Tuning an antibody Fv against an archaeal leucine-rich repeat protein

The target, from a leucine-rich repeat domain-containing protein of a Candidatus Lokiarchaeota archaeon, is: MSDIKFVEYKGVKYKILSDPDHMDFLNLSGLDIEDITDVKNLEKVKNLKSLILKDNRITKIAGLGNLMDLEYLILNGNNIRKIEGLDKLKS

The starting Fv is: VH: EVQLQQSGGELAKPGASVKMSCKSSGYTLTNIFIHWAKQAAGAGLEWIGYINPNSGFVAYNAAFKGKATLAADKSSSTAYMAAAALTSEDSAVYYCARQDYTALEYWGQGTTLTVSS VL: DVLMTQAPLTLPVSLGDQASISCRSSQAFSPGSARMFLEWYLQKPGQSPALLIYKVSNLHSGVPDRFSGSGSGTDFTLKISRVEAEDLGVYYCFQSVFSPYTFGGGTKLEIK

The two are predicted to dock like this:
């Protein structure tokens, strides 16, 4: 459960990385994602500071409530119509 | 340690097409973007577009739609830019740049395209 | 398109001078957007561009602390506290918030 180093979308694994600021980030941009909940293990990731979902097909923000350390959520280039589940995020 | 190696310079006649390459090290487990930019002699940088090699997703600057075509071969870690219907206005240095996070952190050495007038 | 206007176009300096370069966008960025997708690049003579500053104010690895970045909204600034010879070249700001992504027109830092 804790210390997941990868998430999976449509059979492809994507690694959680650290930038020079030592912030853990996950870049899932440009993957034609429609439903964030289709990203396997995303809800199990610990210490994620930045989640980049730029240039997808997302219409609803959901399934992010367990990302307690999240400071940046990047959704440019989507078609957001509804936001859910962010009430649990403290950052 | 990430390095981008671009293909060699090209000399083309008006109306021809060219295809240039950008080979990057080590990205099979990461979601990265390969951006392309044009720099005509004595001019600034102009963003052409990017490709996500994992998904094949491409975004273009509208000014280059129909001129440039971006492609990638994930198995060889190589991105390509093709340009068609060349004119002397297409003469420039073309750079590829890799984005792992938010910025264009790694740049290729550039490919010089010269289109005869 | 978001136009990124740099000033000055040419900045003549003596070594050791302070230098300040501005970049102004035609559209305001929200603090979150600008923080993530606003950079400065240096293109030294005969070289490819290289990242200097990302997220408005963060120095890229290996960039000396005499460089700093600041700004918000439409106005962004790169400063060099004491110009050295290796700092000469053309500086570009860049935004990747709104498609098409755009560079500033460039500021050439050169010796008087």
């Amino acid at each position: 459960m804790s210390d997941i180093k990868f998430v999976e979308y449509k059979g492809v694994k994507y690694k959680i990385l650290s930038d020079p600021d030592h912030m853990d980030f996950l870049n899932l941009s440009g993957l034609d994602i429609e439903d964030i909940t289709d990203v396997k293990n995303l809800e199990k990731v610990k210490n994620l500071k930045s989640l980049i979902l730029k240039d997808n097909r997302i219409t609803k923000i959901a399934g992010l409530g367990n990302l307690m350390d999240l400071e940046y959520l990047i959704l440019n280039g989507n078609n957001i119509r509804k936001i859910e589940g962010l009430d649990k995020l403290k950052s | 340690e990430v390095q981008l190696q671009q293909s060699g310079g090209e000399l083309a006649k008006p109306g021809a097409s060219v295809k240039m390459s950008c080979k990057s090290s080590g990205y099979t487990l990461t979601n990265i973007f390969i951006h392309w930019a044009k720099q005509a002699a004595g001019a600034g940088l102009e963003w052409i577009g990017y490709i996500n090699p994992n998904s094949g997703f491409v975004a273009y600057n509208a000014a280059f739609k129909g001129k440039a075509t971006l492609a990638a071969d994930k198995s060889s870690s190589t991105a390509y830019m093709a340009a068609a219907a060349l004119t002397s206005e297409d003469s420039a240095v073309y750079y590829c740049a890799r984005q792992d996070y938010t910025a264009l952190e790694y740049w290729g050495q550039g490919t010089t395209l010269t289109v005869s007038s | 398109d978001v136009l990124m206007t740099q000033a000055p176009l040419t900045l003549p300096v003596s070594l050791g001078d302070q230098a300040s370069i501005s970049c102004r966008s035609s559209q305001a960025f929200s603090p979150g957007s600008a923080r993530m997708f606003l950079e400065w690049y240096l293109q030294k003579p005969g070289q490819s561009p290289a990242l200097l500053i990302y997220k408005v104010s963060n120095l890229h690895s290996g960039v000396p602390d005499r460089f700093s970045g600041s700004g918000s909204g439409t106005d962004f600034t790169l400063k060099i506290s004491r110009v050295e010879a290796e700092d000469l070249g053309v500086y570009y700001c860049f935004q990747s918030v709104f498609s098409p992504y755009t560079f500033g027109g460039g500021t050439k830092l050169e010796i008087k």

Numbering runs sequentially along each chain. Binder residues carry VH or VL, and unlabelled residues belong to the target. The site spans a face of strands, including Y14, F25, N27, I52, Y72 and I74, and the adjoining loops, which present D19 to H22, S29 to D32, K54 and D55. Every structure and binding outcome here is computed, not measured.

The first round combines VH S55->V, VH Y101->R and VL K55->Y. The serine hydrogen-bonds to the G30 backbone and touches L31, the tyrosine rests on F25, S50 and I52, and the lysine grazes D21. Versus the parent sequence, the variant is predicted to bind about equally well. The valine keeps only L31, the arginine keeps F25 and bonds to the S18 backbone, and the new tyrosine bonds to D19. Gains may offset losses. The parent stays, as it does after every tie or loss.

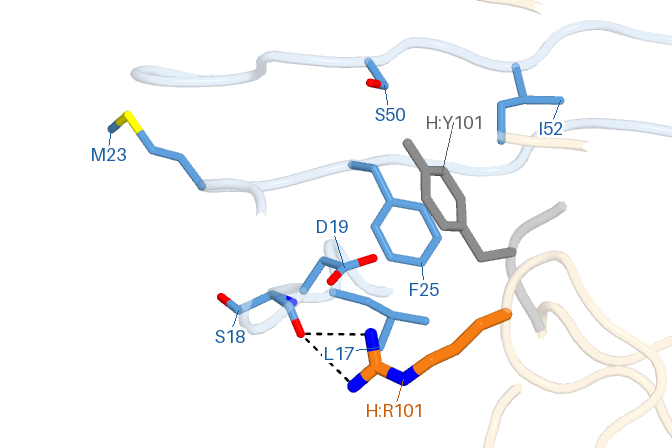
VH Y101->R near target S18, F25, S50 and I52, with the old side chain gray, the new one orange and target residues blue. Dashes in these pictures mark polar contacts in a single prediction; the description keeps to bonds found in a majority of the models.

Next, VH F33->Q replaces a ring lying against N27 and S29. Predicted binding is about the same. The glutamine hydrogen-bonds to N27, so this polar patch seems not to require an aromatic partner.

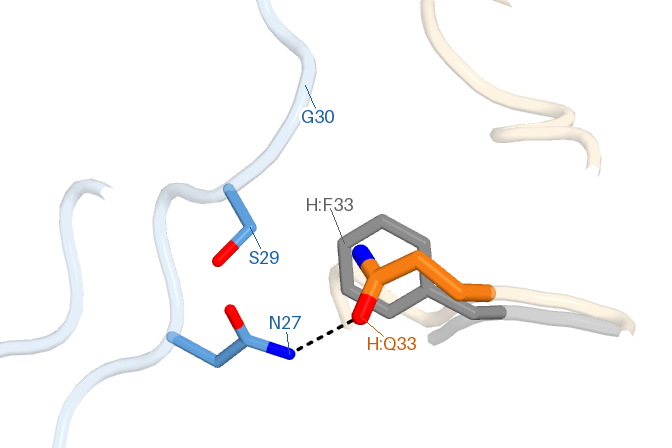
VH F33->Q beside target N27, S29 and G30.

Round three pairs VH L29->P, at a backbone hydrogen bond with K15, and VL F98->Y, at a position without steady contact. The model expects essentially unaltered binding. Proline, which has no amide hydrogen, loses the K15 bond, and the tyrosine only brushes N76. A new bond from VH N54 to Y14 may compensate.

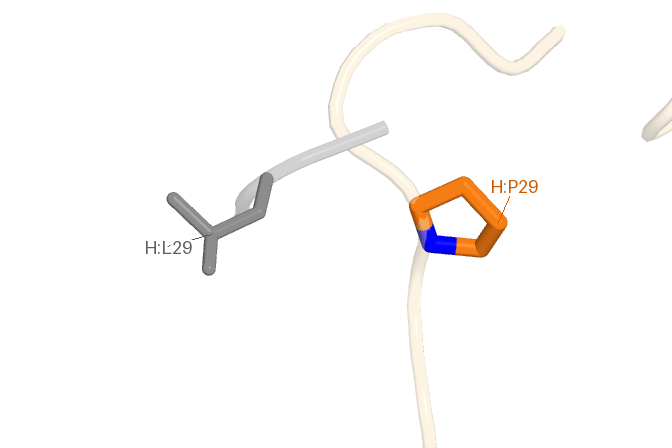
VH L29->P, with the old binder overlaid on the new pose and no target residue near enough to draw.

Round four makes VH F33->I, again over N27 and S29, and VL Y101->K, where the tyrosine hydrogen-bonds to K54. Predicted binding is severely impaired, and no reliable pose emerges. A lysine facing K54 could be repelled, or the beta-branched isoleucine could fit poorly; the two effects cannot be separated.

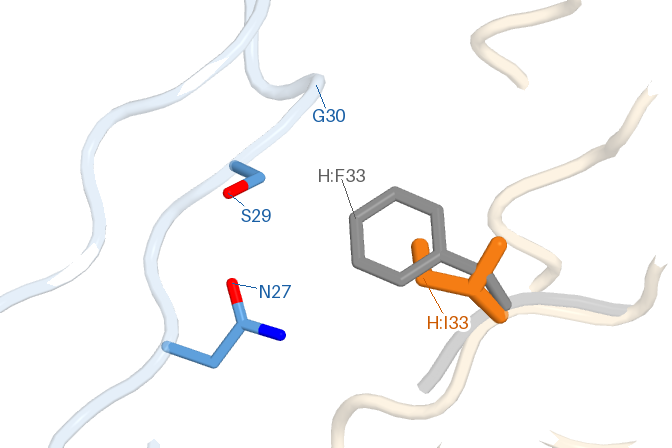
VH F33->I overlaid on the parent pose, near target N27, S29 and G30.

VH L29->Y then revisits the residue whose backbone pairs with K15. It is predicted to bind about as well as the parent. The backbone bond survives and the ring reaches F6 and K13, with no evident benefit.

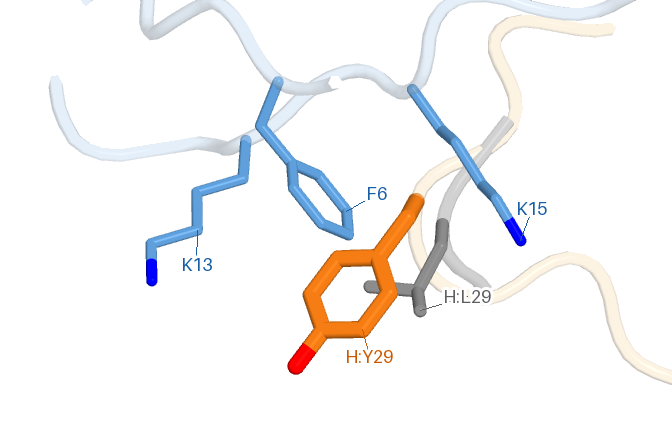
VH L29->Y with target F6, K13 and K15.

Round six brings VH T30->K, VH F33->L and VL S99->K. The threonine touches L17, the phenylalanine covers N27 and S29, and the serine has no steady partner. Computed binding is stronger, and this becomes the parent sequence. VH K30 still lies against L17, VH L33 just reaches S29, and VL K99 forms a salt bridge with D55. VH N31 and VH D100 also gain backbone-mediated bonds to N27. The charge pair is an attractive explanation, though no mutation is tested alone.

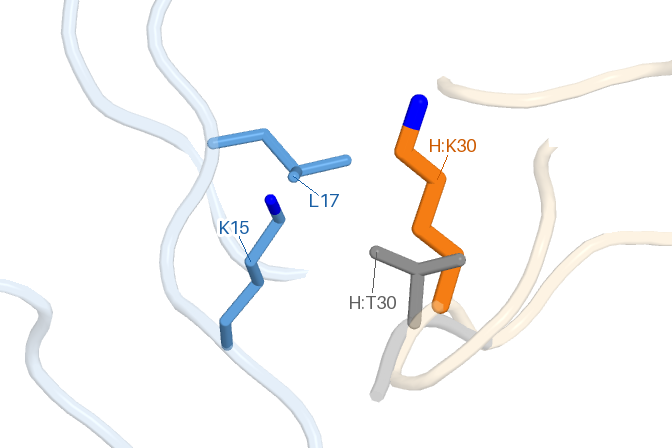
VH T30->K beside target K15 and L17.

Round seven tries VH L33->W and VL V97->I, at residues that lightly touch S29 and N76 respectively. The model expects greatly diminished binding and cannot place the Fv with confidence. Tryptophan may be too bulky here, although the isoleucine could contribute.

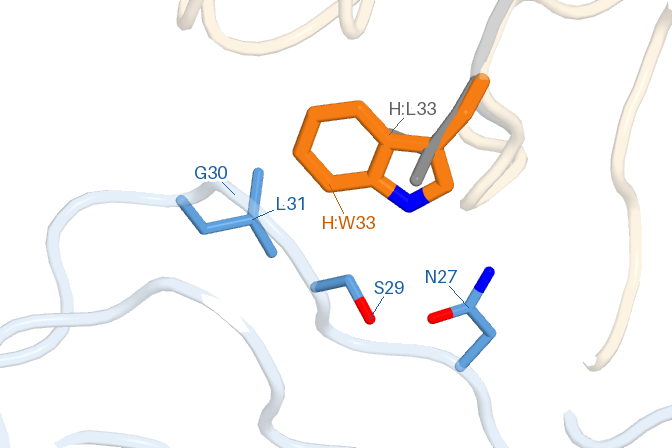
VH L33->W overlaid on the parent pose, near target N27, S29, G30 and L31.

In round eight, VH F57->Y alters a ring resting on G30 and D55, and VH D100->H alters a residue with a backbone bond to N27. Predicted binding is preserved. Both sets of contacts persist, and the histidine adds F25. A main-chain bond plausibly cares little about the side chain.

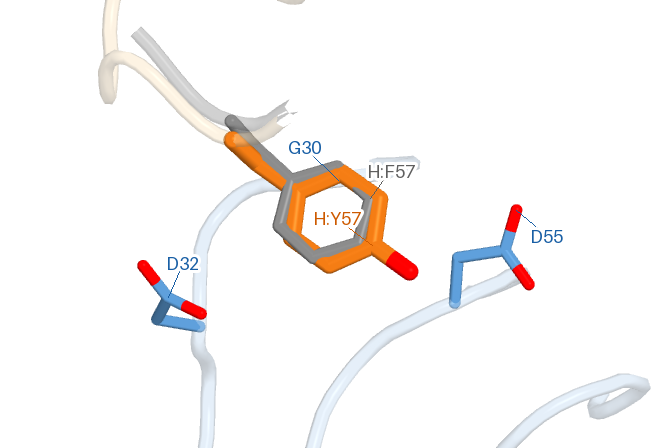
VH F57->Y near target G30, D32 and D55.

Round nine combines VH L29->P, VH E105->R and VL Y54->H. In this parent the leucine touches F6, K13 and K15 and keeps its backbone bond, the glutamate has no steady contact, and the tyrosine stacks against and bonds to H22. The variant is predicted to bind worse. The proline shifts to L17, the arginine and histidine merely skim P20 and D21, and VH N52 loses its bond to G30. Proline was tolerated earlier, so the cost may come from loosening several contacts together.

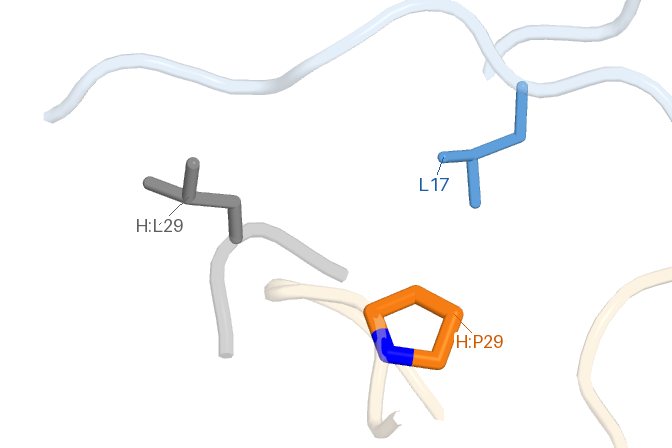
VH L29->P near target L17, with the old binder overlaid on the new pose.

Round ten makes VH F57->I alone, removing the ring over G30 and D55. Predicted binding is much weaker, with no dependable pose. In this parent, a flat ring against the exposed glycine backbone may help seat CDR-H2.

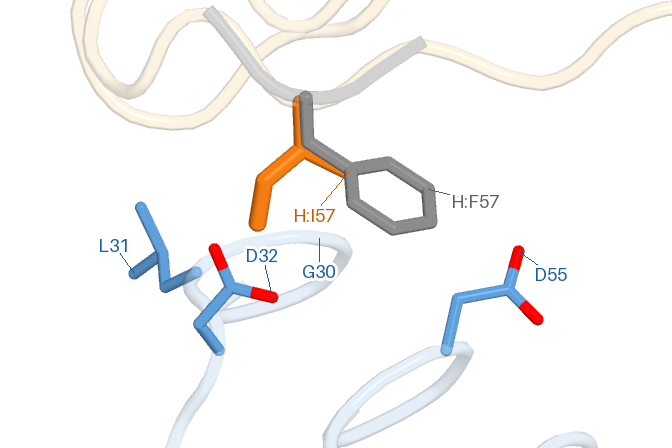
VH F57->I overlaid on the parent pose, near target G30, L31, D32 and D55.

Round eleven joins VH Y101->T, VL G32->E and VL Y54->I. The VH tyrosine covers H22, F25, S50 and I52 and bonds to S50, the glycine has no steady contact, and the VL tyrosine engages H22. The model expects diminished binding. Threonine retains only H22 and F25, the glutamate finds no partner, and isoleucine touches D21 instead of H22. Poorer filling of the strand face and the lost H22 bond are both plausible causes.

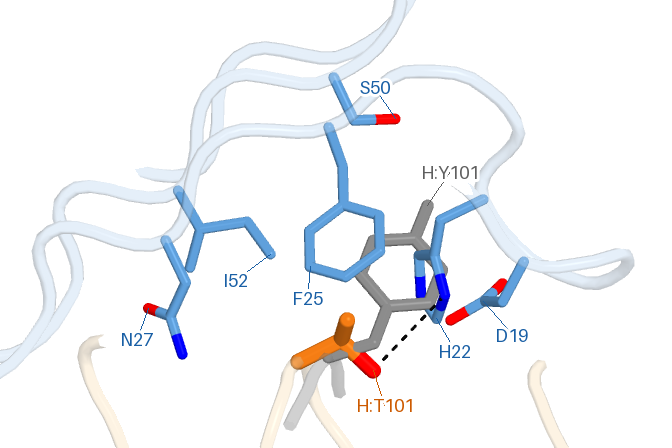
VH Y101->T with target H22, F25, S50 and I52.

Round twelve makes VH Y101->F at that same patch, VL F37->P at a ring touching K54 and I74, and VL S61->Q at a residue with no steady contact. Modelled binding is preserved. Phenylalanine keeps the packing and adds Y72, suggesting that the hydroxyl is dispensable. The proline holds only I74 and VL M36 loses Y72 and I74, while the glutamine picks up P20 and a backbone bond to D21.

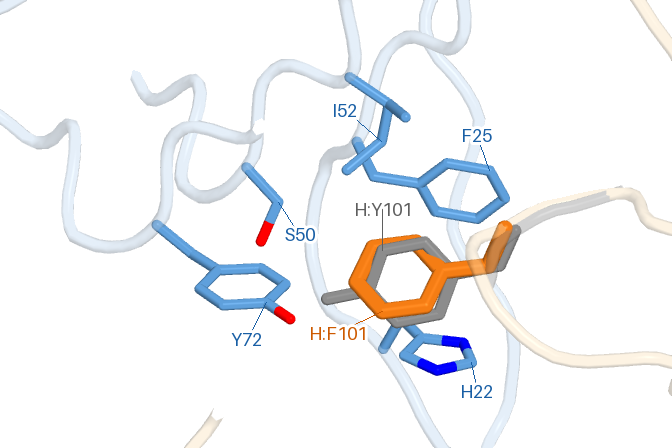
VH Y101->F among target H22, F25, S50, I52 and Y72.

Round thirteen pairs VH N52->D with VL S61->A. The asparagine bonds to the backbone of S29 and G30, whereas the serine has no steady partner. The variant is predicted to bind far worse and has no convincing pose. I suspect the aspartate, which cannot donate hydrogen bonds to backbone carbonyls and brings negative charge toward an acidic region.

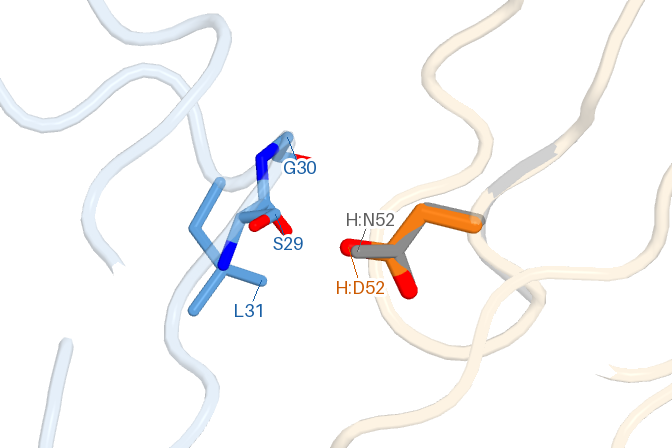
VH N52->D overlaid on the parent pose, near target S29, G30 and L31.

Round fourteen is VH Q99->E, at a residue that only grazes N27. Predicted binding is stronger, and the mutation is carried forward. The glutamate forms a salt bridge with K54, which gives up its bonds to VL S96 and VL Y101, and VL H60 gains a bond to D21. Since the side chain hardly changes shape, charge pairing is the likely reason.

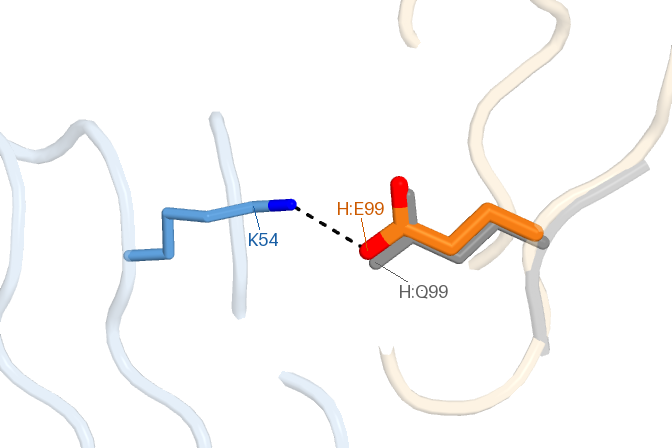
VH Q99->E with target K54.

Round fifteen combines VH F57->I, at the ring over G30 and D55, with VL Y54->H, at a tyrosine that now touches D21 and H22 and bonds to the D21 backbone. The model expects improved binding, and both mutations enter the parent sequence. The isoleucine settles against L31 and D32, the histidine keeps D21 and H22, and VL F37 and VL S61 gain K54 and P20. Both mutations appeared in weaker variants before. Perhaps the VH E99 bridge now steadies the pose, but the contacts alone do not explain the reversal.

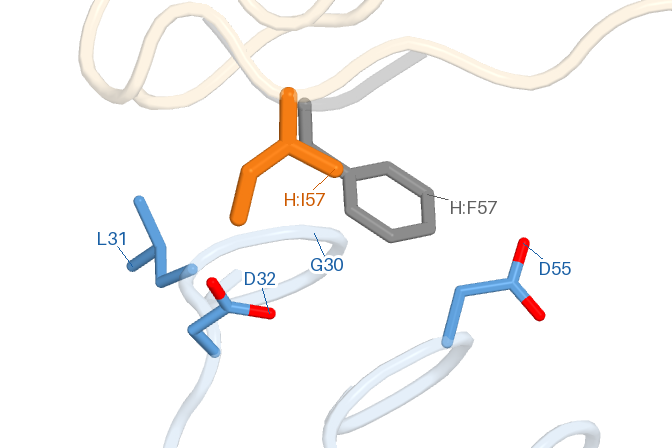
VH F57->I among target G30, L31, D32 and D55.

Round sixteen makes VH E105->R, VL F29->L and VL S33->D. The glutamate sits near the like-charged D19, the phenylalanine has no steady contact, and the serine brushes N76. Predicted binding is about unchanged. The arginine forms a salt bridge with D19, while neither VL residue holds a contact. Solvent may blunt a charge pair here, or the other mutations may mask a gain.

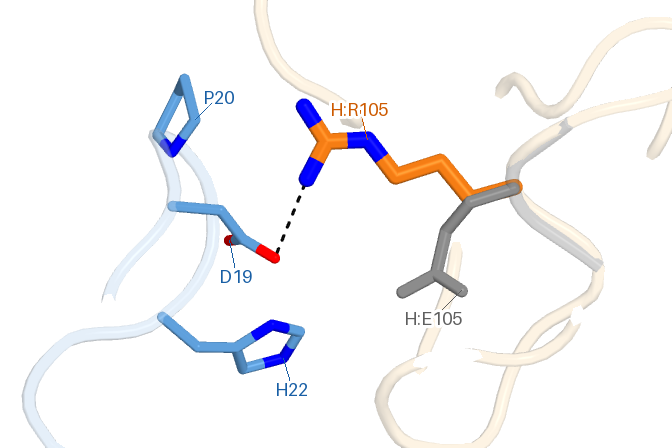
VH E105->R near target D19, P20 and H22.

The best design is therefore the one from round fifteen, carrying VH T30->K, F33->L, F57->I and Q99->E with VL Y54->H and S99->K. It is predicted to bind far better than the start, with a confidently modelled interface. Its sequence is: VH: EVQLQQSGGELAKPGASVKMSCKSSGYTLKNILIHWAKQAAGAGLEWIGYINPNSGIVAYNAAFKGKATLAADKSSSTAYMAAAALTSEDSAVYYCAREDYTALEYWGQGTTLTVSS VL: DVLMTQAPLTLPVSLGDQASISCRSSQAFSPGSARMFLEWYLQKPGQSPALLIHKVSNLHSGVPDRFSGSGSGTDFTLKISRVEAEDLGVYYCFQSVFKPYTFGGGTKLEIK

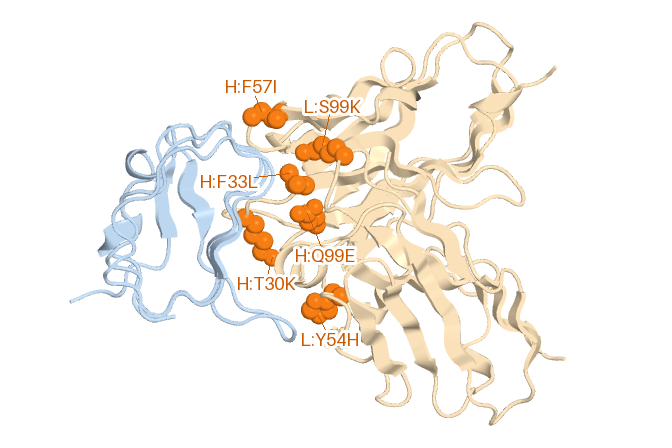
The whole final complex, with the target pale blue, the binder pale orange and side chains that differ from the start as orange spheres.

For this target, the predictions favor complementary charges at K54 and D55, supplied by VH E99 and VL K99, with the glutamate the better established. They favor neutral hydrogen-bonding side chains, VH N31 and VH N52, along the backbone from N27 to G30. The strand face suits a large residue at VH 101, preferably aromatic, over F25 and I52, with VL M36 and VL F37 covering Y72 and I74. A ring at VL 54 suits D21 and H22. VH 33 accepts leucine, glutamine or phenylalanine, while isoleucine at VH 57 is favored only alongside VH E99 and VL H54.

The predictions caution against aspartate at VH 52, lysine at VL 101, isoleucine or tryptophan at VH 33, and a small residue at VH 101, although each was tested only together with other mutations.